# Substitutions in a nanobody against a Telluribacter START domain-containing protein

Target, a START domain-containing protein from Telluribacter: MRSILLLIAFLILPVADDWEKEYTKNNIAVYTRNVDGSRFKSAKAETTYGSSWQNLQQMLFKPEIYSDLINNCESSEMVKAIDQDSFIAYLTFDSPWPFENRDVYIHFTSRMDNGNLVINLKEDESYDKKDEYVRIENLRGEWIINGSGGNTAASFTFFMNPGGSISPWMVNKKADVIVFNILLNIKNRL

Starting nanobody, numbered sequentially along the chain: QVQLQESGGGLVQAGGSLRLSCAASGQTNSIYAVGWFRQAPGKEREFVALIDSEEGTTYYADSVQGRFTISRDNAETTVYLQMNSLKPEDTAVYYCAAIIEDENDPDDFYFYWGQGTQVTVSS

A model of the two together, with the target as the first chain:
């Protein structure tokens, strides 16, 4: 009884984790947090869209558009449709000289969980590396999407190690901007 | 414009020490961070150490953590890399970089690079 009451109090405060608020801009709230065992931070952005959650899902299930959503993404394509809830996409990213460009294979899986559409992203390590790219490792992300009355609340959480020679400082300085721009670019297209 | 001049490279035996210097000149007030990068033959240029301009926070690659120390002389805009317990795999050309926020593309960094200084660690 006492333990349940304490747990309810923490569940009523959904940011009981160590997320630090960075800003709210264009109705997009942006957060960062440290990740145990990593010098790379995780970032989260949250907003509402004036479009249905099905419209957002349809957009997110077309990886060919990701190069329009992610500012340094040069190319993006679906490489395997597994089923109606999962696919693998391949993305490439431009890096400033003298750093090499990056690539990644991402496995997307979706499910309904307590009225939310949850889309998980994880790098797929089963693909051979390519000579012209540094393979991104330890990538993970999560969309949490809930819709009501033709509007959508969306949250996107993201973490990656870009591999190779890129400084954690460089990645962490831009982590908030990356998630902010993804949510903003979606807002401009929905 | 920013110009960078590295110095302090040379030949040293394994287990030895070297101190690199990076002197910045020109329009240095826009520098966001200064870092050291290195490039061995046949490999990409890689991050070694960085010090930011705001709080002087330092960052290190895993391969040099605990052996290398980056520091700054605030009066002269000079950044140092103290390299202790050197190993043959530390052999590379070491480049200083000044990192500037690109006002026209805030999602990206703009770099000024020095010409590099050779460090050779013999076994």
């Amino acid at each position: 009884m006492r333990s349940i009451l304490l747990l309810i109090a923490f569940l009523i405060l959904p940011v009981a984790d160590d997320w630090e608020k960075e800003y709210t801009k264009n109705n997009i709230a942006v957060y960062t947090r440290n990740v145990d065992g990593s010098r790379f931070k995780s970032a989260k952005a949250e907003t509402t869209y004036g479009s249905s959650w099905q419209n957002l899902q349809q957009m997110l299930f077309k990886p060919e558009i990701y190069s329009d959503l992610i500012n340094n993404c040069e190319s993006s394509e679906m490489v395997k449709a597994i089923d109606q809830d999962s696919f693998i996409a391949y993305l490439t990213f431009d890096s400033p000289w003298p750093f090499e460009n990056r690539d990644v294979y991402i496995h997307f899986t979706s499910r309904m969980d307590n009225g939310n559409l949850v889309i998980n992203l994880k790098e797929d390590e089963s693909y051979d590396k390519k000579d012209e790219y540094v393979r991104i490792e330890n990538l993970r992300g999560e969309w949490i999407i809930n819709g009501s009355g033709g509007n959508t609340a969306a949250s996107f959480t993201f973490f990656m190690n870009p591999g190779g020679s890129i400084s954690p400082w460089m990645v962490n300085k831009k982590a908030d901007v990356i998630v902010f721009n993804i949510l903003l670019n979606i807002k401009n297209r929905l | 414009q920013v110009q960078l001049q590295e110095s302090g490279g040379g030949l040293v035996q394994a287990g030895g020490s070297l101190r690199l210097s990076c002197a910045a000149s020109g329009q240095t007030n826009s520098i966001y961070a200064v870092g050291w990068f290195r490039q061995a033959p046949g490999k990409e240029r890689e991050f070694v150490a960085l010090i930011d301009s705001e709080e002087g926070t330092t960052y290190y690659a895993d391969s040099v953590q605990g052996r290398f120390t980056i520091s700054r002389d605030n009066a002269e805009t000079t950044v140092y890399l103290q390299m202790n317990s050197l190993k043959p795999e530390d052999t590379a050309v070491y480049y200083c970089a000044a990192i500037i926020e690109d006002e026209n593309d805030p999602d990206d960094f703009y770099f000024y690079w020095g010409q590099g200084t050779q460090v050779t660690v013999s076994s």

All structures and binding effects described here were computed rather than measured.

## Design 1: A33V + F109L

With A33V + F109L, computed binding went down, and the starting nanobody remained the reference. Its Ala33, in CDR1, had rested against target Trp169, while Phe109, in CDR3, had lain across Trp169, Met170 and Lys174 of the same target helix. The variant could not be placed reliably. Crowding by valine and poorer coverage by leucine were both plausible causes.

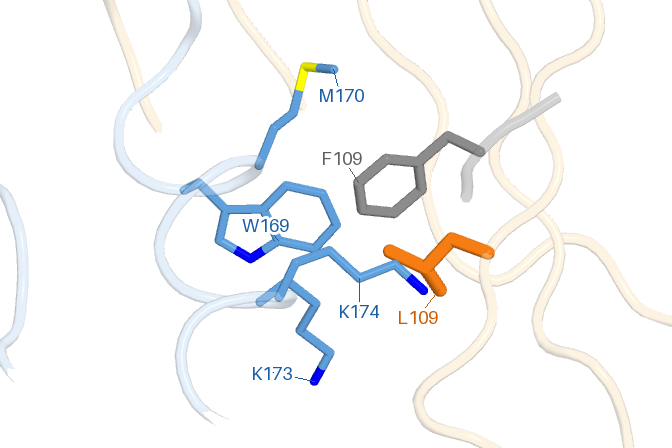
F109L beside target Trp169, Met170, Lys173 and Lys174, with the old side chain in gray, the new one in orange and target residues in blue. These views use one predicted model apiece and draw its polar contacts as dashes; the text follows the consensus of the predictions, so the two can differ.

## Design 2: L50F + D108P

L50F + D108P lowered computed binding and was not kept. Leu50, in CDR2, had contacted target Trp169, whereas Asp108, in CDR3, had only grazed target Pro96 and Lys174. No dependable complex was predicted, leaving it unclear whether the bulkier ring or proline's restriction of the loop backbone was responsible.

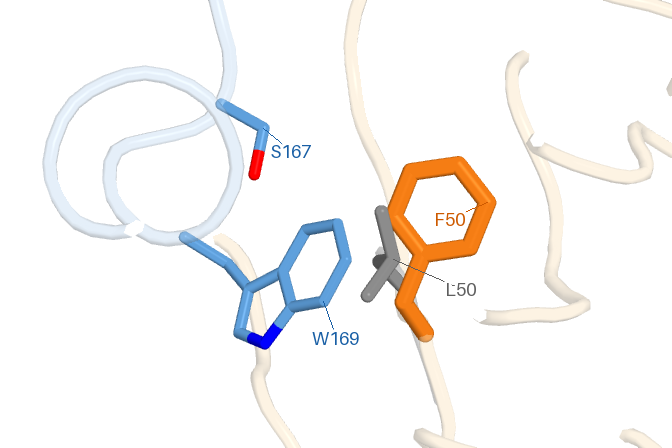
L50F with target Ser167 and Trp169.

## Design 3: D52V + Y59L

Computed binding fell with D52V + Y59L, and the reference stood. Both CDR2 positions had bordered target Trp169, Tyr59 closely and Asp52 marginally. The variant's placement was uncertain. Leucine may have been a poor substitute for an aromatic ring beside the tryptophan, although the valine could also have contributed.

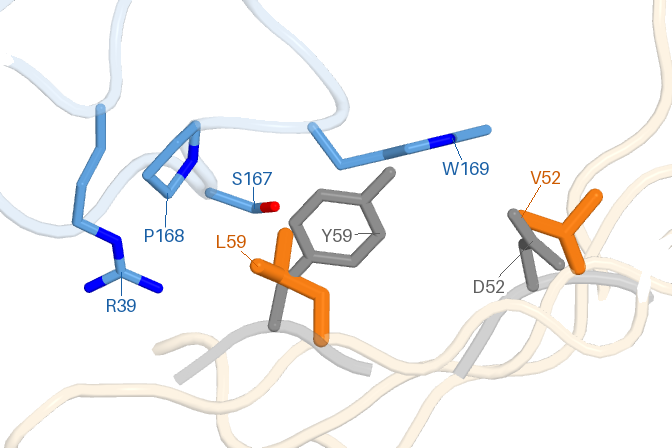
Y59L and D52V near target Arg39, Ser167, Pro168 and Trp169.

## Design 4: Y32D + P106G

Y32D + P106G raised computed binding and became the reference. In CDR1, Tyr32 had touched target Trp169 and Lys173; the smaller Asp32 kept only the tryptophan contact, and binder Glu101 now lay against Lys173. In CDR3, Gly106 preserved proline's backbone hydrogen bond to target Lys174, while binder Asp107 lost its hydrogen bond to target Asn181. Removing the tyrosine may have opened room around Lys173, or glycine may have relaxed the loop.

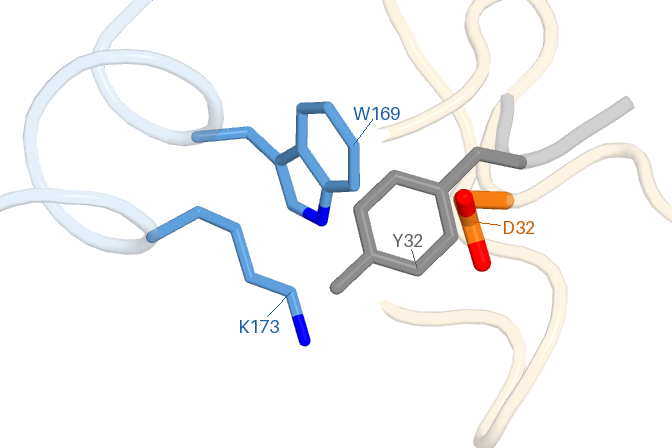
Y32D with target Trp169 and Lys173.

## Design 5: D32G + D108A + F109V

D32G + D108A + F109V sent computed binding sharply down and was discarded. Binder Asp32 had adjoined target Trp169, Asp108 had brushed Lys174, and Phe109 had covered Trp169, Met170, Lys173 and Lys174. No reliable arrangement emerged. All three side chains shrank, and losing the broad phenyl ring seemed the likeliest cost.

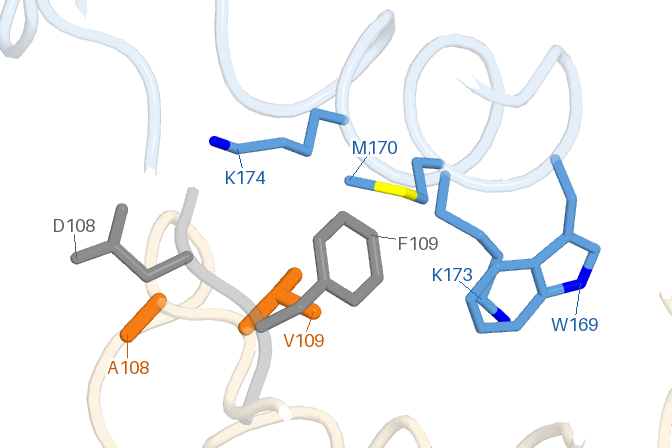
F109V and D108A beside target Trp169, Met170, Lys173 and Lys174.

## Design 6: D105N + D107G

After D105N + D107G, computed binding was essentially unchanged, so design 4 remained the reference. Neither Asp105 nor its replacement, in CDR3, made a lasting target contact. Asp107 had skimmed target Asn71, Lys174 and Val177, and glycine retained only a faint contact with Lys174. Both carboxylates thus appeared dispensable in this background.

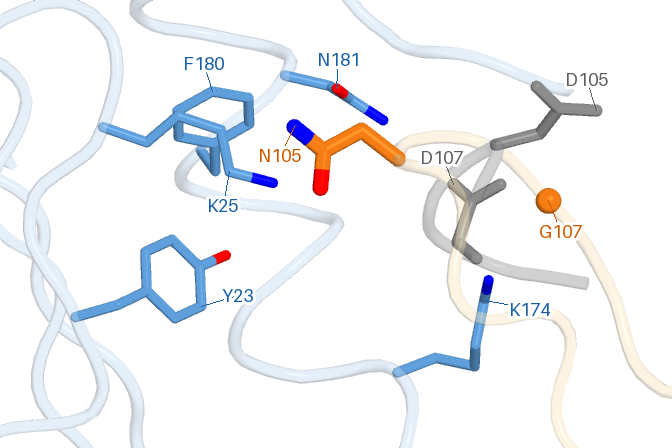
D107G and D105N with target Tyr23, Lys25, Lys174, Phe180 and Asn181, the old binder overlaid on the new pose.

## Design 7: T57R + E101F + D107G

Computed binding went up with T57R + E101F + D107G, which became the reference. In CDR3, Glu101 had formed a salt bridge with target Lys173. Phe101 gave this up but lay along Lys173, Lys174 and Val177, where the lysines' hydrocarbon stems and the valine offered a nonpolar surface. Gly107 made a backbone hydrogen bond to Lys174.

In CDR2, Thr57 had lacked a stable contact, and Arg57 merely brought a like charge near target Lys41. Since D107G had also been part of the neutral design 6, Phe101 was the most plausible contributor, although it was not tested alone.

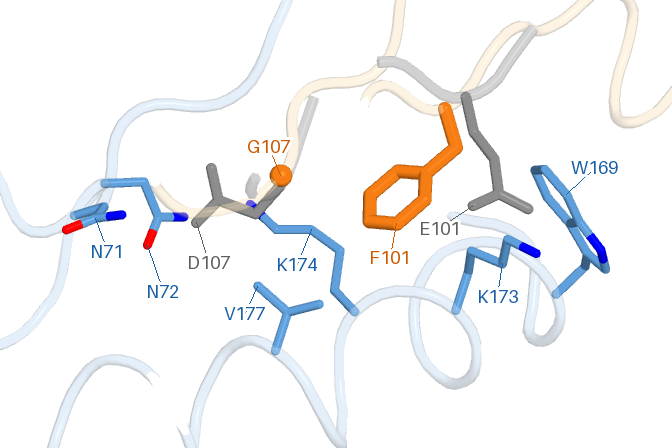
E101F and D107G among target Asn71, Asn72, Trp169, Lys173, Lys174 and Val177.

## Design 8: L50Y + I99T + G107S

L50Y + I99T + G107S reduced computed binding, leaving design 7 in place. Binder Tyr50 extended leucine's contact with target Trp169 to Ser167 and Met170. Thr99, in CDR3, still touched Trp169, and Ser107 kept the backbone hydrogen bond to Lys174 while also reaching Val177. These broader contacts did not explain the decline. Possibly threonine was too small and polar to replace isoleucine, or tyrosine fitted with strain.

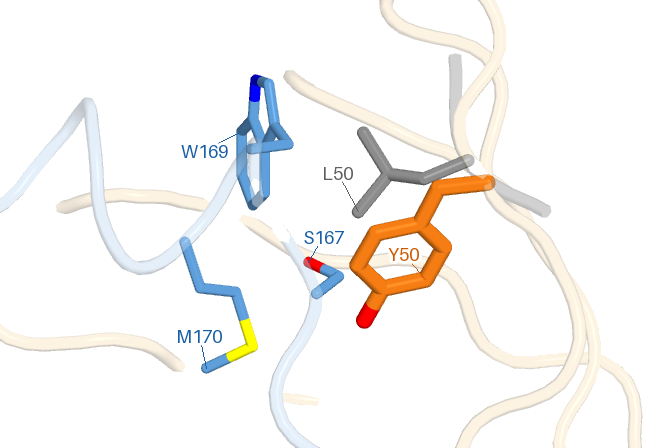
L50Y with target Ser167, Trp169 and Met170.

## Design 9: D52M + F109E

A large drop in computed binding followed D52M + F109E, and neither substitution was retained. Binder Asp52 had by now settled against target Trp169, and Phe109 still spanned the helix from Trp169 to Lys174. The variant had no trustworthy predicted position. Despite the nearby lysines, glutamate was probably ill suited to covering Trp169 and Met170; the methionine's effect could not be separated.

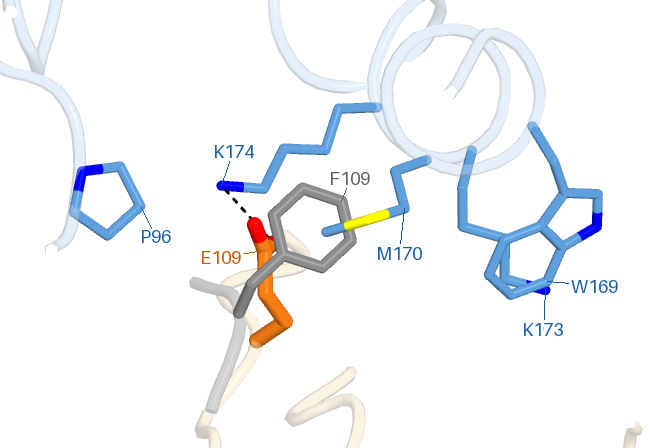
F109E near target Pro96, Trp169, Met170, Lys173 and Lys174.

## Design 10: I99E + G107E + F109Y

I99E + G107E + F109Y also brought computed binding far down and was set aside. All three CDR3 positions had faced the target helix: Ile99 at Trp169, Gly107 through its backbone at Lys174, and Phe109 across both. No convincing complex was obtained. Burying a charge against Trp169 could have been costly, so the result did not show whether tyrosine alone would be tolerated at 109.

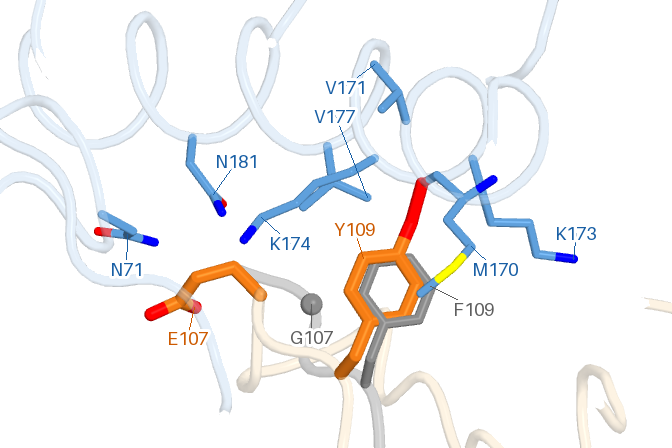
F109Y and G107E with target Asn71, Met170, Val171, Lys173, Lys174, Val177 and Asn181.

## Design 11: D32E + F111K

With D32E + F111K, computed binding fell steeply, and the reference was unchanged. Binder Asp32 had flanked target Trp169, while Phe111, in CDR3, had linked target Phe99 in a loop with Met170 in the helix. The new complex was too uncertain to interpret. Placing lysine between these hydrophobic residues seemed more disruptive than lengthening an acidic side chain.

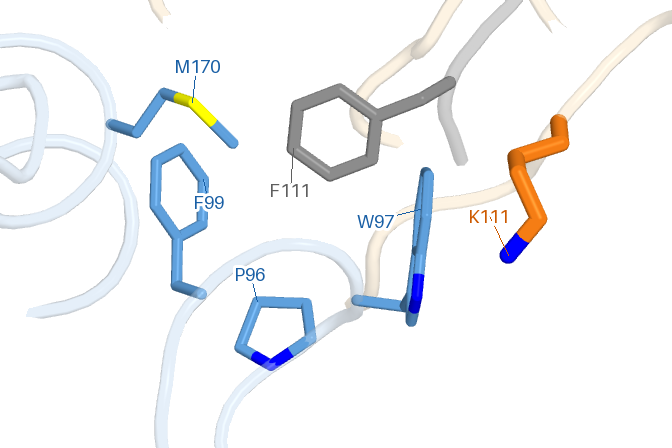
F111K beside target Pro96, Trp97, Phe99 and Met170.

## Design 12: Y59R + F109K

Y59R + F109K caused a large decrease in computed binding and was dropped. Binder Tyr59 and Phe109 had both met target Trp169, and the variant could not be positioned with confidence. Positive side chains can interact favorably with tryptophan, but here they replaced two aromatic rings, and Lys109 might also have been repelled by target Lys173 and Lys174.

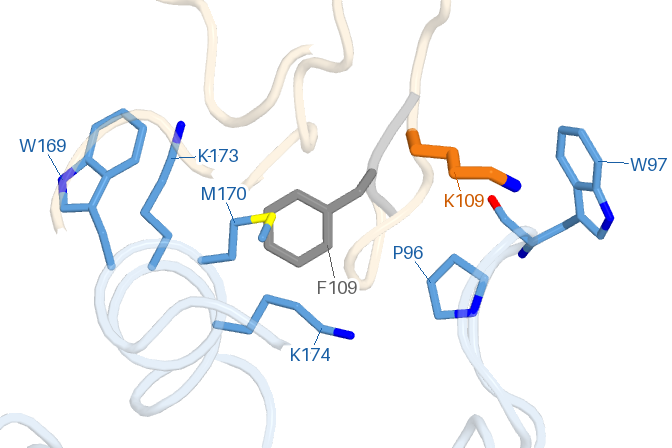
F109K with target Pro96, Trp97, Trp169, Met170, Lys173 and Lys174.

## Design 13: D32Q + L50E

Computed binding held roughly level with D32Q + L50E, so design 7 stayed the reference. Binder Gln32 and Glu50 both maintained their predecessors' contact with target Trp169, and Glu50 added a hydrogen bond to Ser167. Elsewhere, framework Phe37 reached target Pro98, and binder Gly106 made a backbone hydrogen bond to Lys174. These additions may have offset the cost of replacing leucine with a charged residue.

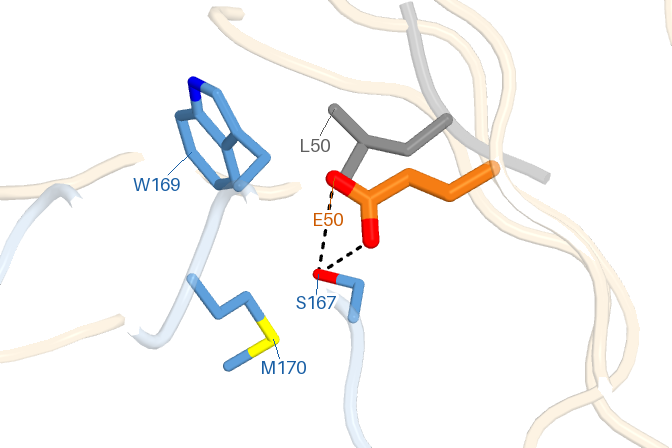
L50E with target Ser167, Trp169 and Met170.

## Design 14: E103R + D105N

E103R + D105N increased computed binding, and this design became the reference. In CDR3, Glu103 had made no persistent contact, whereas Arg103 formed a salt bridge with target Asp176. Asn105, like the aspartate before it, only grazed target Asn71. Framework Glu44 also gained a hydrogen bond to the backbone of target Glu100. The charge reversal was the likelier cause, given the new ion pair and the presence of D105N in the neutral design 6.

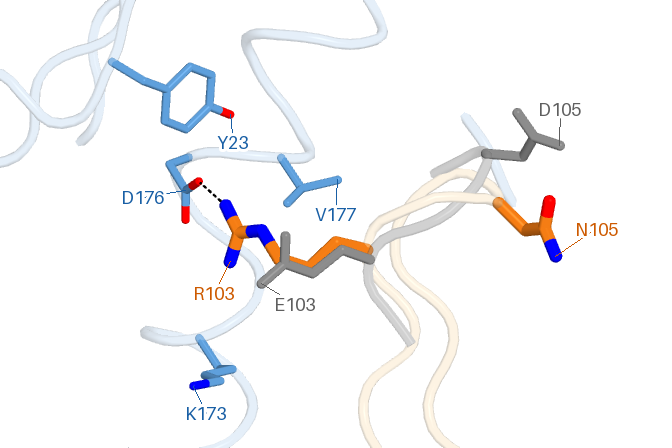
E103R and D105N near target Tyr23, Lys173, Asp176 and Val177.

## Design 15: L50F + F111K

Computed binding went down markedly with L50F + F111K, which was not adopted. Binder Phe50 touched target Ser167 and Met170 as well as Trp169. Lys111 abandoned phenylalanine's contacts with target Phe99 and Met170 and hydrogen-bonded to the backbone of Trp97.

The nanobody shifted: its Phe37, Arg45 and Tyr59 gained contacts with target Pro98, Trp97 and Pro168, respectively, while Glu44 left target Glu100. As in design 11, losing Phe111 probably removed a hydrophobic anchor, although L50F had also accompanied a decline in design 2.

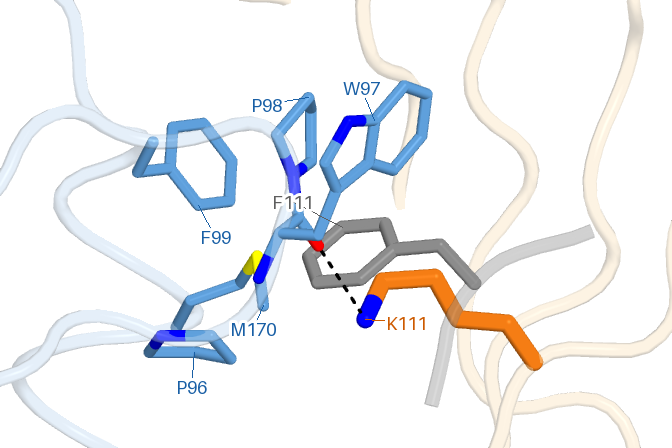
F111K beside target Pro96, Trp97, Pro98, Phe99 and Met170.

## The resulting nanobody

Design 14 was the best overall, carrying Y32D + T57R + E101F + E103R + D105N + P106G + D107G. Its computed binding was far above that of the starting nanobody, and its interface was predicted with moderate confidence.

Final sequence: QVQLQESGGGLVQAGGSLRLSCAASGQTNSIDAVGWFRQAPGKEREFVALIDSEEGRTYYADSVQGRFTISRDNAETTVYLQMNSLKPEDTAVYYCAAIIFDRNNGGDFYFYWGQGTQVTVSS

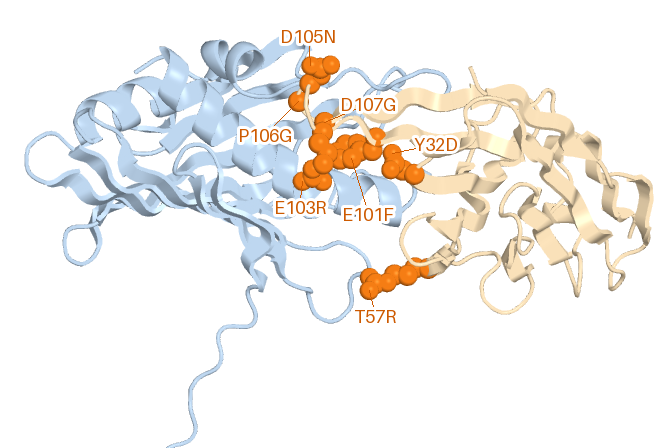
The whole final complex, with the target in pale blue, the binder in pale orange and side chains that differ from the start as orange spheres.

## What the predictions favored for this target

The predictions favored nonpolar coverage of the target helix around Trp169 and Met170, together with the loop from Trp97 to Phe99. Binder Phe109 covered the helix, and Phe111 joined it to the loop. Ala33, Leu50, Tyr59 and Ile99 surrounded Trp169, with aspartates at 32 and 52 alongside. Framework Phe37, Arg45 and Trp113 met the loop, and Phe47 lay against target Ser167 and Pro168.

Further along the helix, the preferred designs offered an aromatic ring at binder position 101 for Lys173, Lys174 and Val177, a positive charge at 103 for Asp176, and glycines at 106 and 107, whose backbone could bond to Lys174. Polar framework contacts, never varied, included salt bridges from Asp62 to target Arg39 and from Glu44 to target Arg102.

Because substitutions always came in groups, individual preferences remained inferences. The predictions argued most strongly against replacing Phe109 or Phe111, particularly with charged residues. They also disfavored designs with aromatic residues at 50, polar residues at 99 or replacements for Tyr59, even where, as with the larger rings at 50, the new side chain touched more of the target.